Mutating a minibinder against a clostridial nucleotidyltransferase domain

Our target is a nucleotidyltransferase domain-containing protein from Clostridia.

Here is its sequence: MLSYSAKEVAELKAYLKKKREKHEQELAKRKEAALAAAHRAAEVIHRYGLRQVWLFGSLAGEGTFSEHSDIDLAIDKLPPKIDFWRLYSDVLAAAQPFNVDSGNFGLCYA

And here is the minibinder we start from: MTREERAQLERLLEKLAESAEARGVKEVSVFFFDPDDDDPDDDGDYFVFRIRLPGGDTTQARFDEEAVSPSEVFRAAIRYFPDDFGIIPLDA

Every structure and binding outcome here is a computed prediction, with no experiment behind it.

Our first candidate, G86→W/I87→M/I88→W in the binder, is predicted to weaken binding greatly. In the parent, for now the starting design, I87 rests on target W54, while I88 pairs its backbone with target L55 and touches A60. The candidate cannot be placed reliably on the target. Two tryptophans may be too bulky for this stretch, but we have no new contacts to check that against.

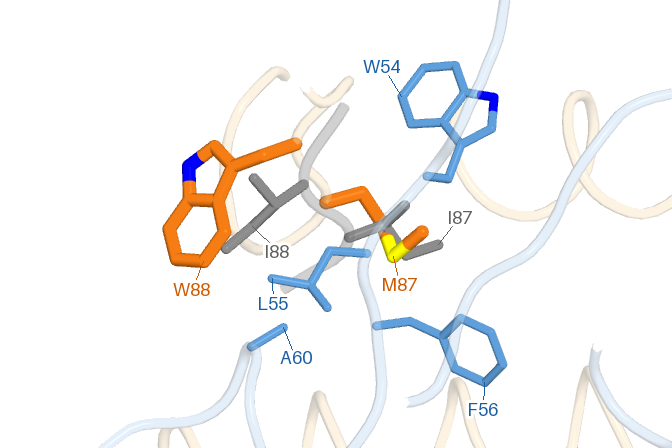
I88→W and I87→M near target W54, L55, F56 and A60, with old side chains gray, new ones orange and target residues blue. These views use one predicted model apiece and draw its polar contacts as dashes; the text follows the consensus of the predictions, so the two can differ.

Taken as a set, R11→K/K15→G/L90→V appears to disfavor binding strongly in the prediction. The parent's K15 lies on target F56 and forms a salt bridge with D72, and its L90 sits among target A38, H39, A42, V53 and L55. No trustworthy pose emerges. Glycine removes the charge and valine shortens the reach into that pocket, so either could be responsible.

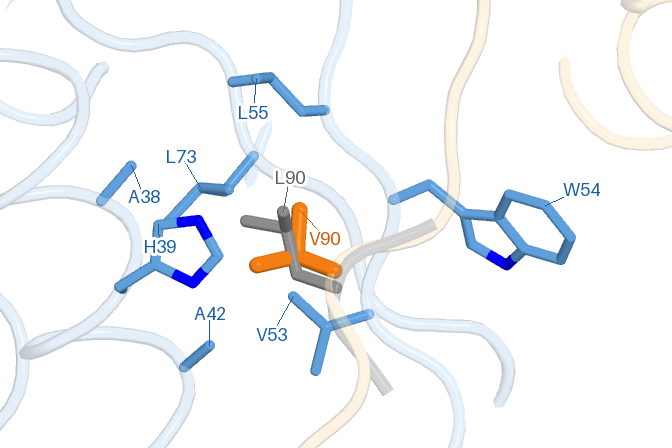
L90→V among target A38, H39, A42, V53 and L55.

What L12→N/G86→R/L90→I does to predicted binding, relative to the parent, is reduce it sharply. Binder L12 covers target F56 and L107, a greasy surface that probably suits asparagine poorly. Isoleucine at binder position 90 keeps leucine's size but branches closer to the backbone. With the candidate's placement uncertain, both remain suspects.

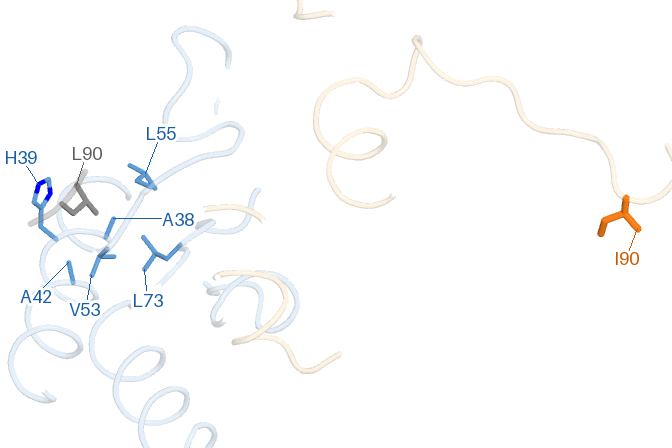
L90→I, overlaid on the parent's pose, among target A38, H39, A42, V53 and L55.

Variant E18→M/P89→V/L90→A, modelled against the target, shows a large loss in affinity. Replacing binder E18 removes a negative charge close to target D72, which sounds helpful. But alanine at binder position 90 would leave the leucine's pocket mostly empty, perhaps outweighing any relief. We get no dependable complex, and keep the starting design.

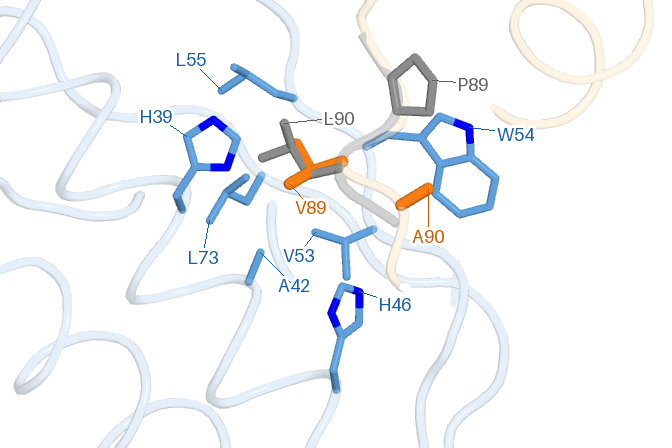
L90→A and P89→V near target H39, A42, H46, V53, W54 and L55.

S71→T/F74→M/G86→P in the binder is predicted to strengthen binding. Where S71 only grazes the target, T71 hydrogen-bonds to target W54 and D76 and packs against Q52. Binder M74 keeps the phenylalanine's contacts with target W54 and F56, though not those with A74, L107 and C108. Binder P86 settles on target A60 and G61, and may stiffen a loop that glycine leaves floppy.

Salt bridges shift too: binder E5 gains one with target K77, binder K15 gains one with target D101, and binder R75 loses its bridge to target D76. We cannot divide the credit, and all three mutations go forward in the new parent.

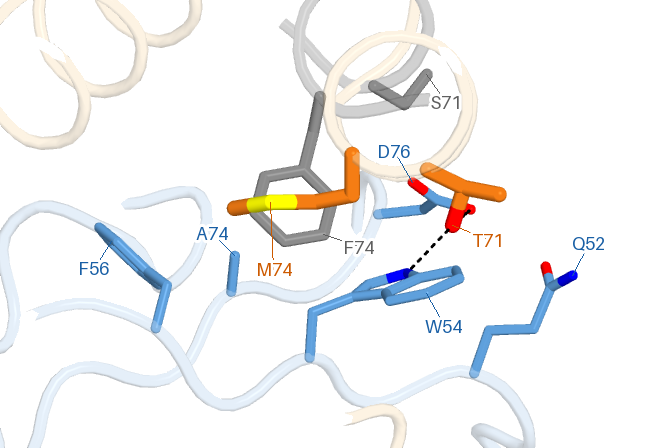
F74→M and S71→T, with the two binders superimposed, near target Q52, W54, F56, A74 and D76.

Taken together, E4→D/E5→Y/L90→V appears to disfavor predicted binding heavily. Binder E4 has no steady partner in this parent, but tyrosine at position 5 gives up the salt bridge to target K77, and valine again shortens the side chain facing target A38 and A42. The model finds no convincing pose, so these are only plausible causes.

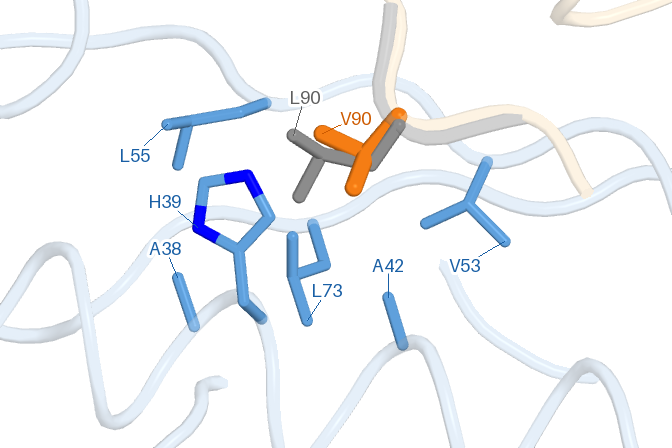
L90→V beside target A38, H39, A42, V53, L55 and L73.

What L16→I/I88→L/L90→Q does to modelled binding is cut it far below the parent's. Binder L16 only brushes target F56, and position 88, against target L55 and A60, stays hydrophobic. The most drastic change in chemistry is glutamine, a polar amide for the largely nonpolar pocket around binder L90. That is an inference, since the candidate has no reliable placement.

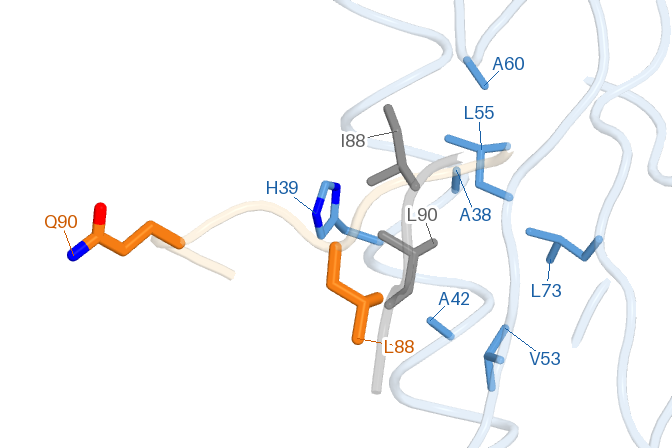
I88→L and L90→Q, overlaid on the parent's pose, near target A38, H39, A42, L55 and A60.

Variant K15→N/T71→R/I78→L, assessed against the target, gives a predicted loss in affinity. Binder N15 still touches target F56 and hydrogen-bonds to N104, but the lysine's salt bridges to target D72 and D101 are gone. Binder R71 forms a salt bridge with target D76 and a hydrogen bond with Q52, while losing threonine's hydrogen bond to W54. Binder residues 75 and 78 both come off that tryptophan. The new contacts apparently do not repay the lost ones.

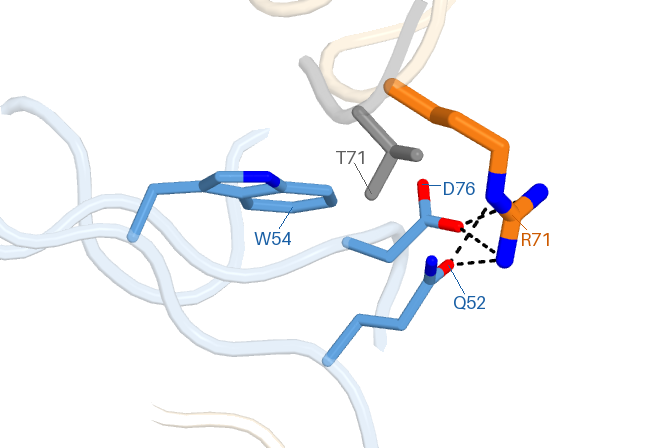
T71→R beside target Q52, W54 and D76.

K15→G/M74→E/P86→K in the binder is expected to weaken binding severely. Glycine forfeits the salt bridges to target D72 and D101, glutamate brings a charge to the rings of target W54 and F56, and a flexible lysine replaces the proline on target A60 and G61. Each could hurt, and there is no credible pose to help us choose.

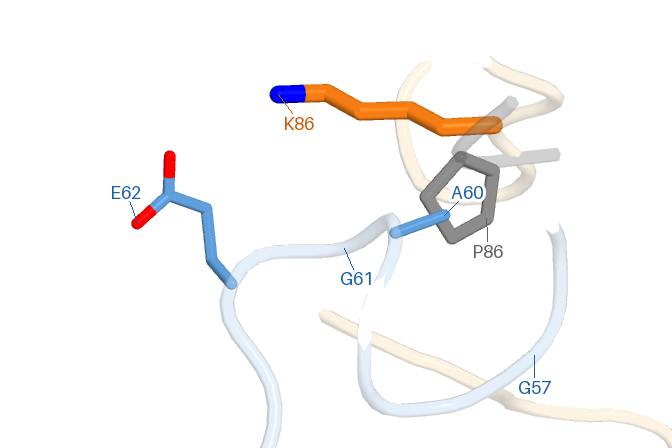
P86→K near target G57, A60, G61 and E62.

As a group, K15→L/T71→V/M74→A appears to disfavor computed binding by a wide margin. The complex is too uncertain to read, so consider the parent. Leucine cannot replace binder K15's salt bridges. Valine has threonine's shape but no hydroxyl to offer target W54 and D76, and alanine would cover little of target W54 and F56. Being hydrophobic is probably not enough at these positions.

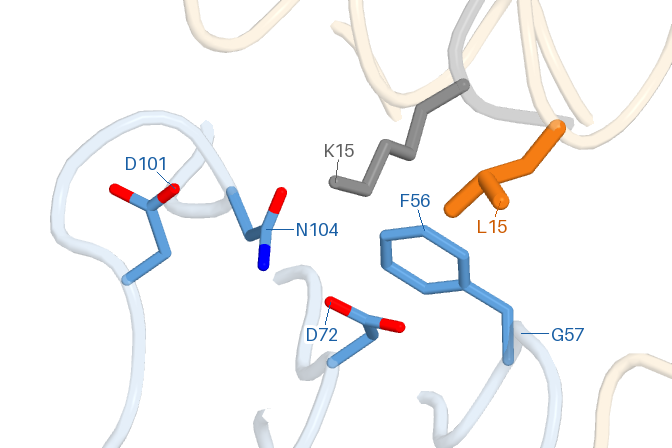
K15→L near target F56, D72, D101 and N104.

What I78→R/I88→R/D91→P does to predicted binding, relative to the parent, is improve it. Binder R78 stays on target W54; arginine's long chain and flat charged tip both suit an aromatic ring. Binder R88 keeps the backbone pairing with target L55 and the contact with A60. Binder P91 gives up the aspartate's contacts with target Q52 and V53, but may steady the tail.

Elsewhere, binder P86 gains a backbone hydrogen bond with target G57, binder L12 reaches target A74, and binder A92 lets go of target R51. No single mutation can claim the gain, and this candidate becomes the parent.

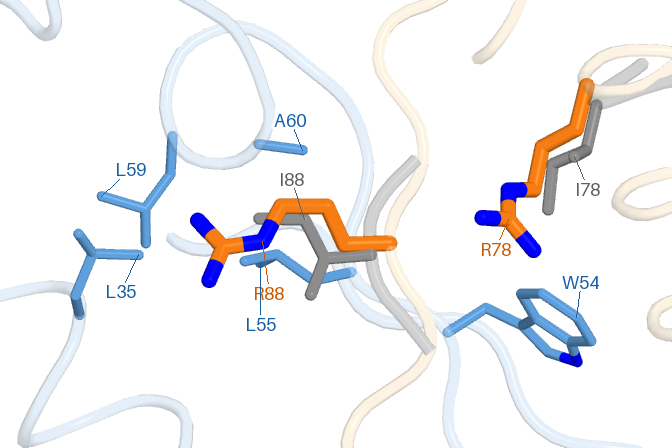
I88→R and I78→R near target L35, W54, L55, L59 and A60.

Variant R23→Y/D41→Q/P89→Q, modelled against the target, shows a steep loss in affinity. Binder positions 23 and 41 have no lasting contact with the target before or after. Binder Q89 stays on target W54 and even adds a hydrogen bond to Q52, while binder P86 stops packing against target G57. These small shifts do not explain so large a drop.

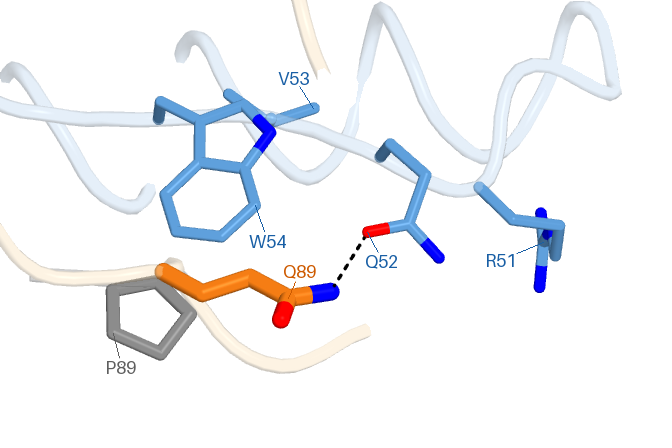
P89→Q beside target R51, Q52, V53 and W54.

R23→Y/P70→A/P89→Q in the binder is predicted to weaken binding. The parent's P70 lies against target I75 and D76; alanine touches target A74 and I75 and hydrogen-bonds through its backbone to D76. Binder Q89 again reaches target Q52. However, binder R75 and R78 leave target W54, and binder P86 loses its backbone bond to target G57, which suggests a loosening beyond the mutated sites.

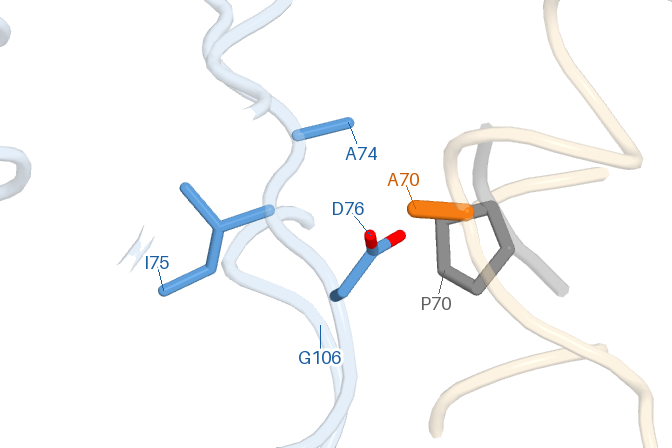
P70→A near target A74, I75, D76 and G106.

Taken together, Q8→N/R23→Y/P89→Q appears to disfavor binding strongly in the model. The shorter binder N8 touches target G106 instead of L107, and binder P86 loses both its packing and its backbone bond with target G57. All three candidates sharing R23→Y/P89→Q lose some grip on that glycine. Perhaps binder P89 holds its strand in shape, but we cannot separate its effect from that of R23→Y.

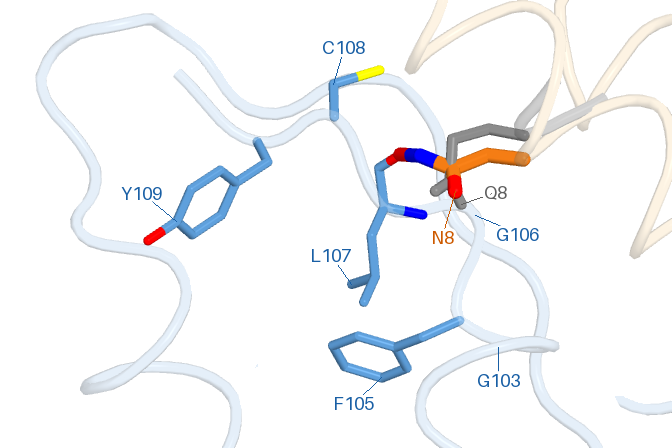
Q8→N near target G103, G106, L107 and Y109.

What E4→S/L12→M/I87→K does to expected binding is reduce it greatly. In this parent, E4 touches target Y109, L12 sits on target F56 and A74, and I87 lies on target W54. Trading the compact, strand-favoring isoleucine for lysine may be costly, but all three mutations alter a contact, and the candidate has no well-defined pose.

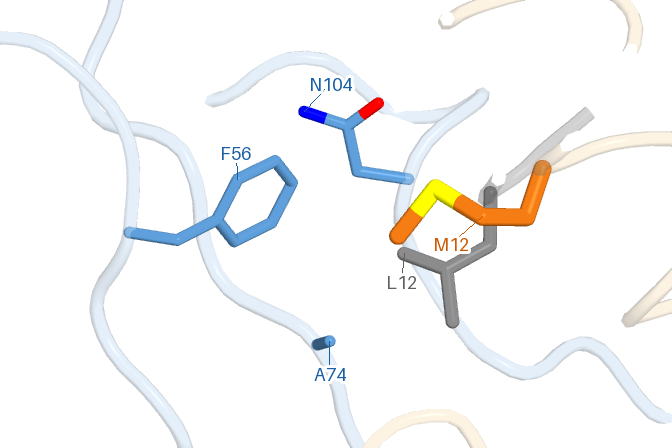
L12→M, overlaid on the parent's pose, near target F56, A74 and N104.

Variant E4→A/E21→V/T58→V, assessed against the target, gives a large predicted loss in affinity. Alanine trims the side chain touching target Y109, but binder E21 only skims the target's G61 to G63 loop, and binder T58 makes no stable contact. The candidate cannot be positioned with confidence, and the parent's contacts do little to tell us why.

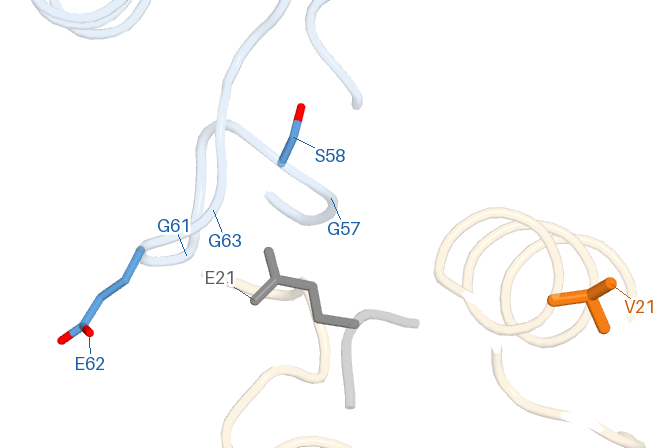
E21→V, overlaid on the parent's pose, near target G61, E62 and G63.

R11→M/E21→P/P70→A in the binder is computed to weaken binding substantially. Binder M11, like the arginine, hardly meets target G103, and binder A70 keeps contact with target I75. Binder E5 stops packing against target K77, and binder L12 leaves target A74. Proline at position 21 makes no steady contact, but it might distort the end of the binder's first helix and so shift those residues.

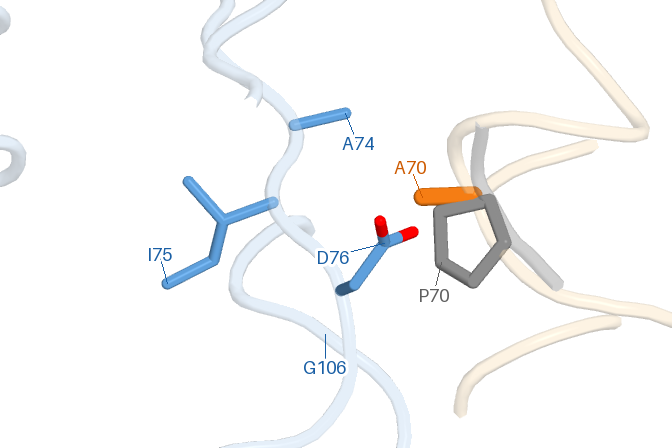
P70→A beside target A74, I75, D76 and G106.

As a set, E5→S/L16→I/P70→D appears to disfavor predicted binding sharply. Serine cannot keep the salt bridge to target K77, and aspartate at binder position 70 would put a negative charge next to target D76. Lost attraction and added repulsion make a reasonable explanation, though no reliable pose supports it. The parent stays.

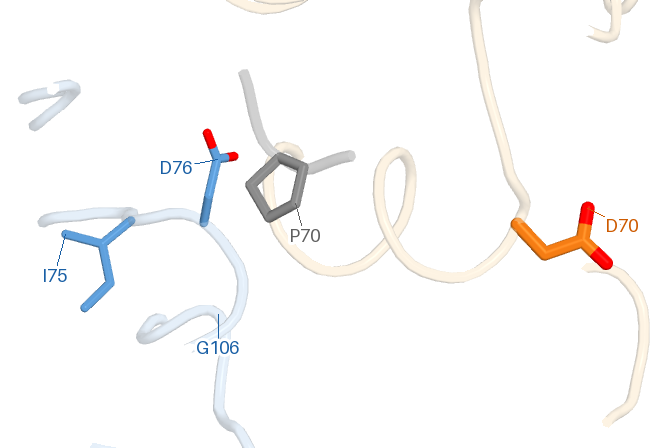
P70→D, overlaid on the parent's pose, near target I75, D76 and G106.

So the best design overall combines S71→T/F74→M/G86→P with I78→R/I88→R/D91→P. Its interface is modelled with confidence, and it is predicted to bind far better than the starting design.

Here is its sequence: MTREERAQLERLLEKLAESAEARGVKEVSVFFFDPDDDDPDDDGDYFVFRIRLPGGDTTQARFDEEAVSPTEVMRAARRYFPDDFPIRPLPA

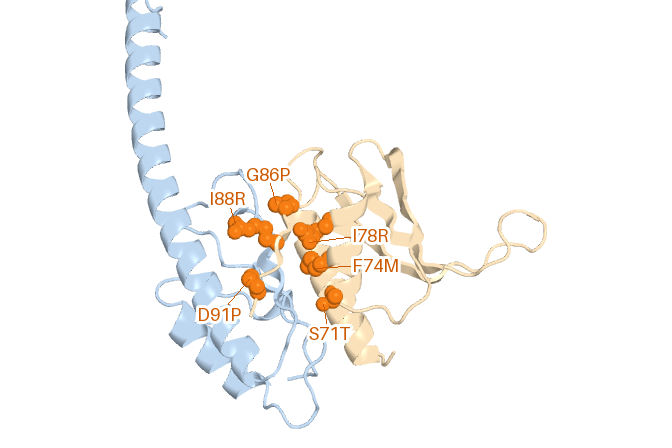
The whole final complex, with the target pale blue, the binder pale orange and the side chains that differ from the start as orange spheres.

What does this target want from a binder? Remember that the mutations always come in groups, so each preference is an inference. The predictions favor generous cover for two target rings: W54, met by binder T71, M74, R75, R78, I87 and P89, and F56, met by binder L12, K15 and M74. Nonpolar side chains serve here, as do the long arms of arginine at binder positions 75 and 78 and lysine at 15.

They also favor backbone pairing from binder positions 86, 88 and 90 to target G57, L55 and V53, with proline at 86, room for arginine at 88, and leucine at 90 filling the pocket by target A38, H39 and A42. Around that core, they favor a small hydroxyl side chain at binder position 71 for target W54 and D76, a positive charge at 15 for target D101, and a negative one at 5 for target K77.

As for what to avoid, every candidate that replaces binder L90, K15, L12, P70 or P89 is predicted to bind worse than its parent. So are those with a large side chain at binder position 86, or with an acidic or very small one at 74.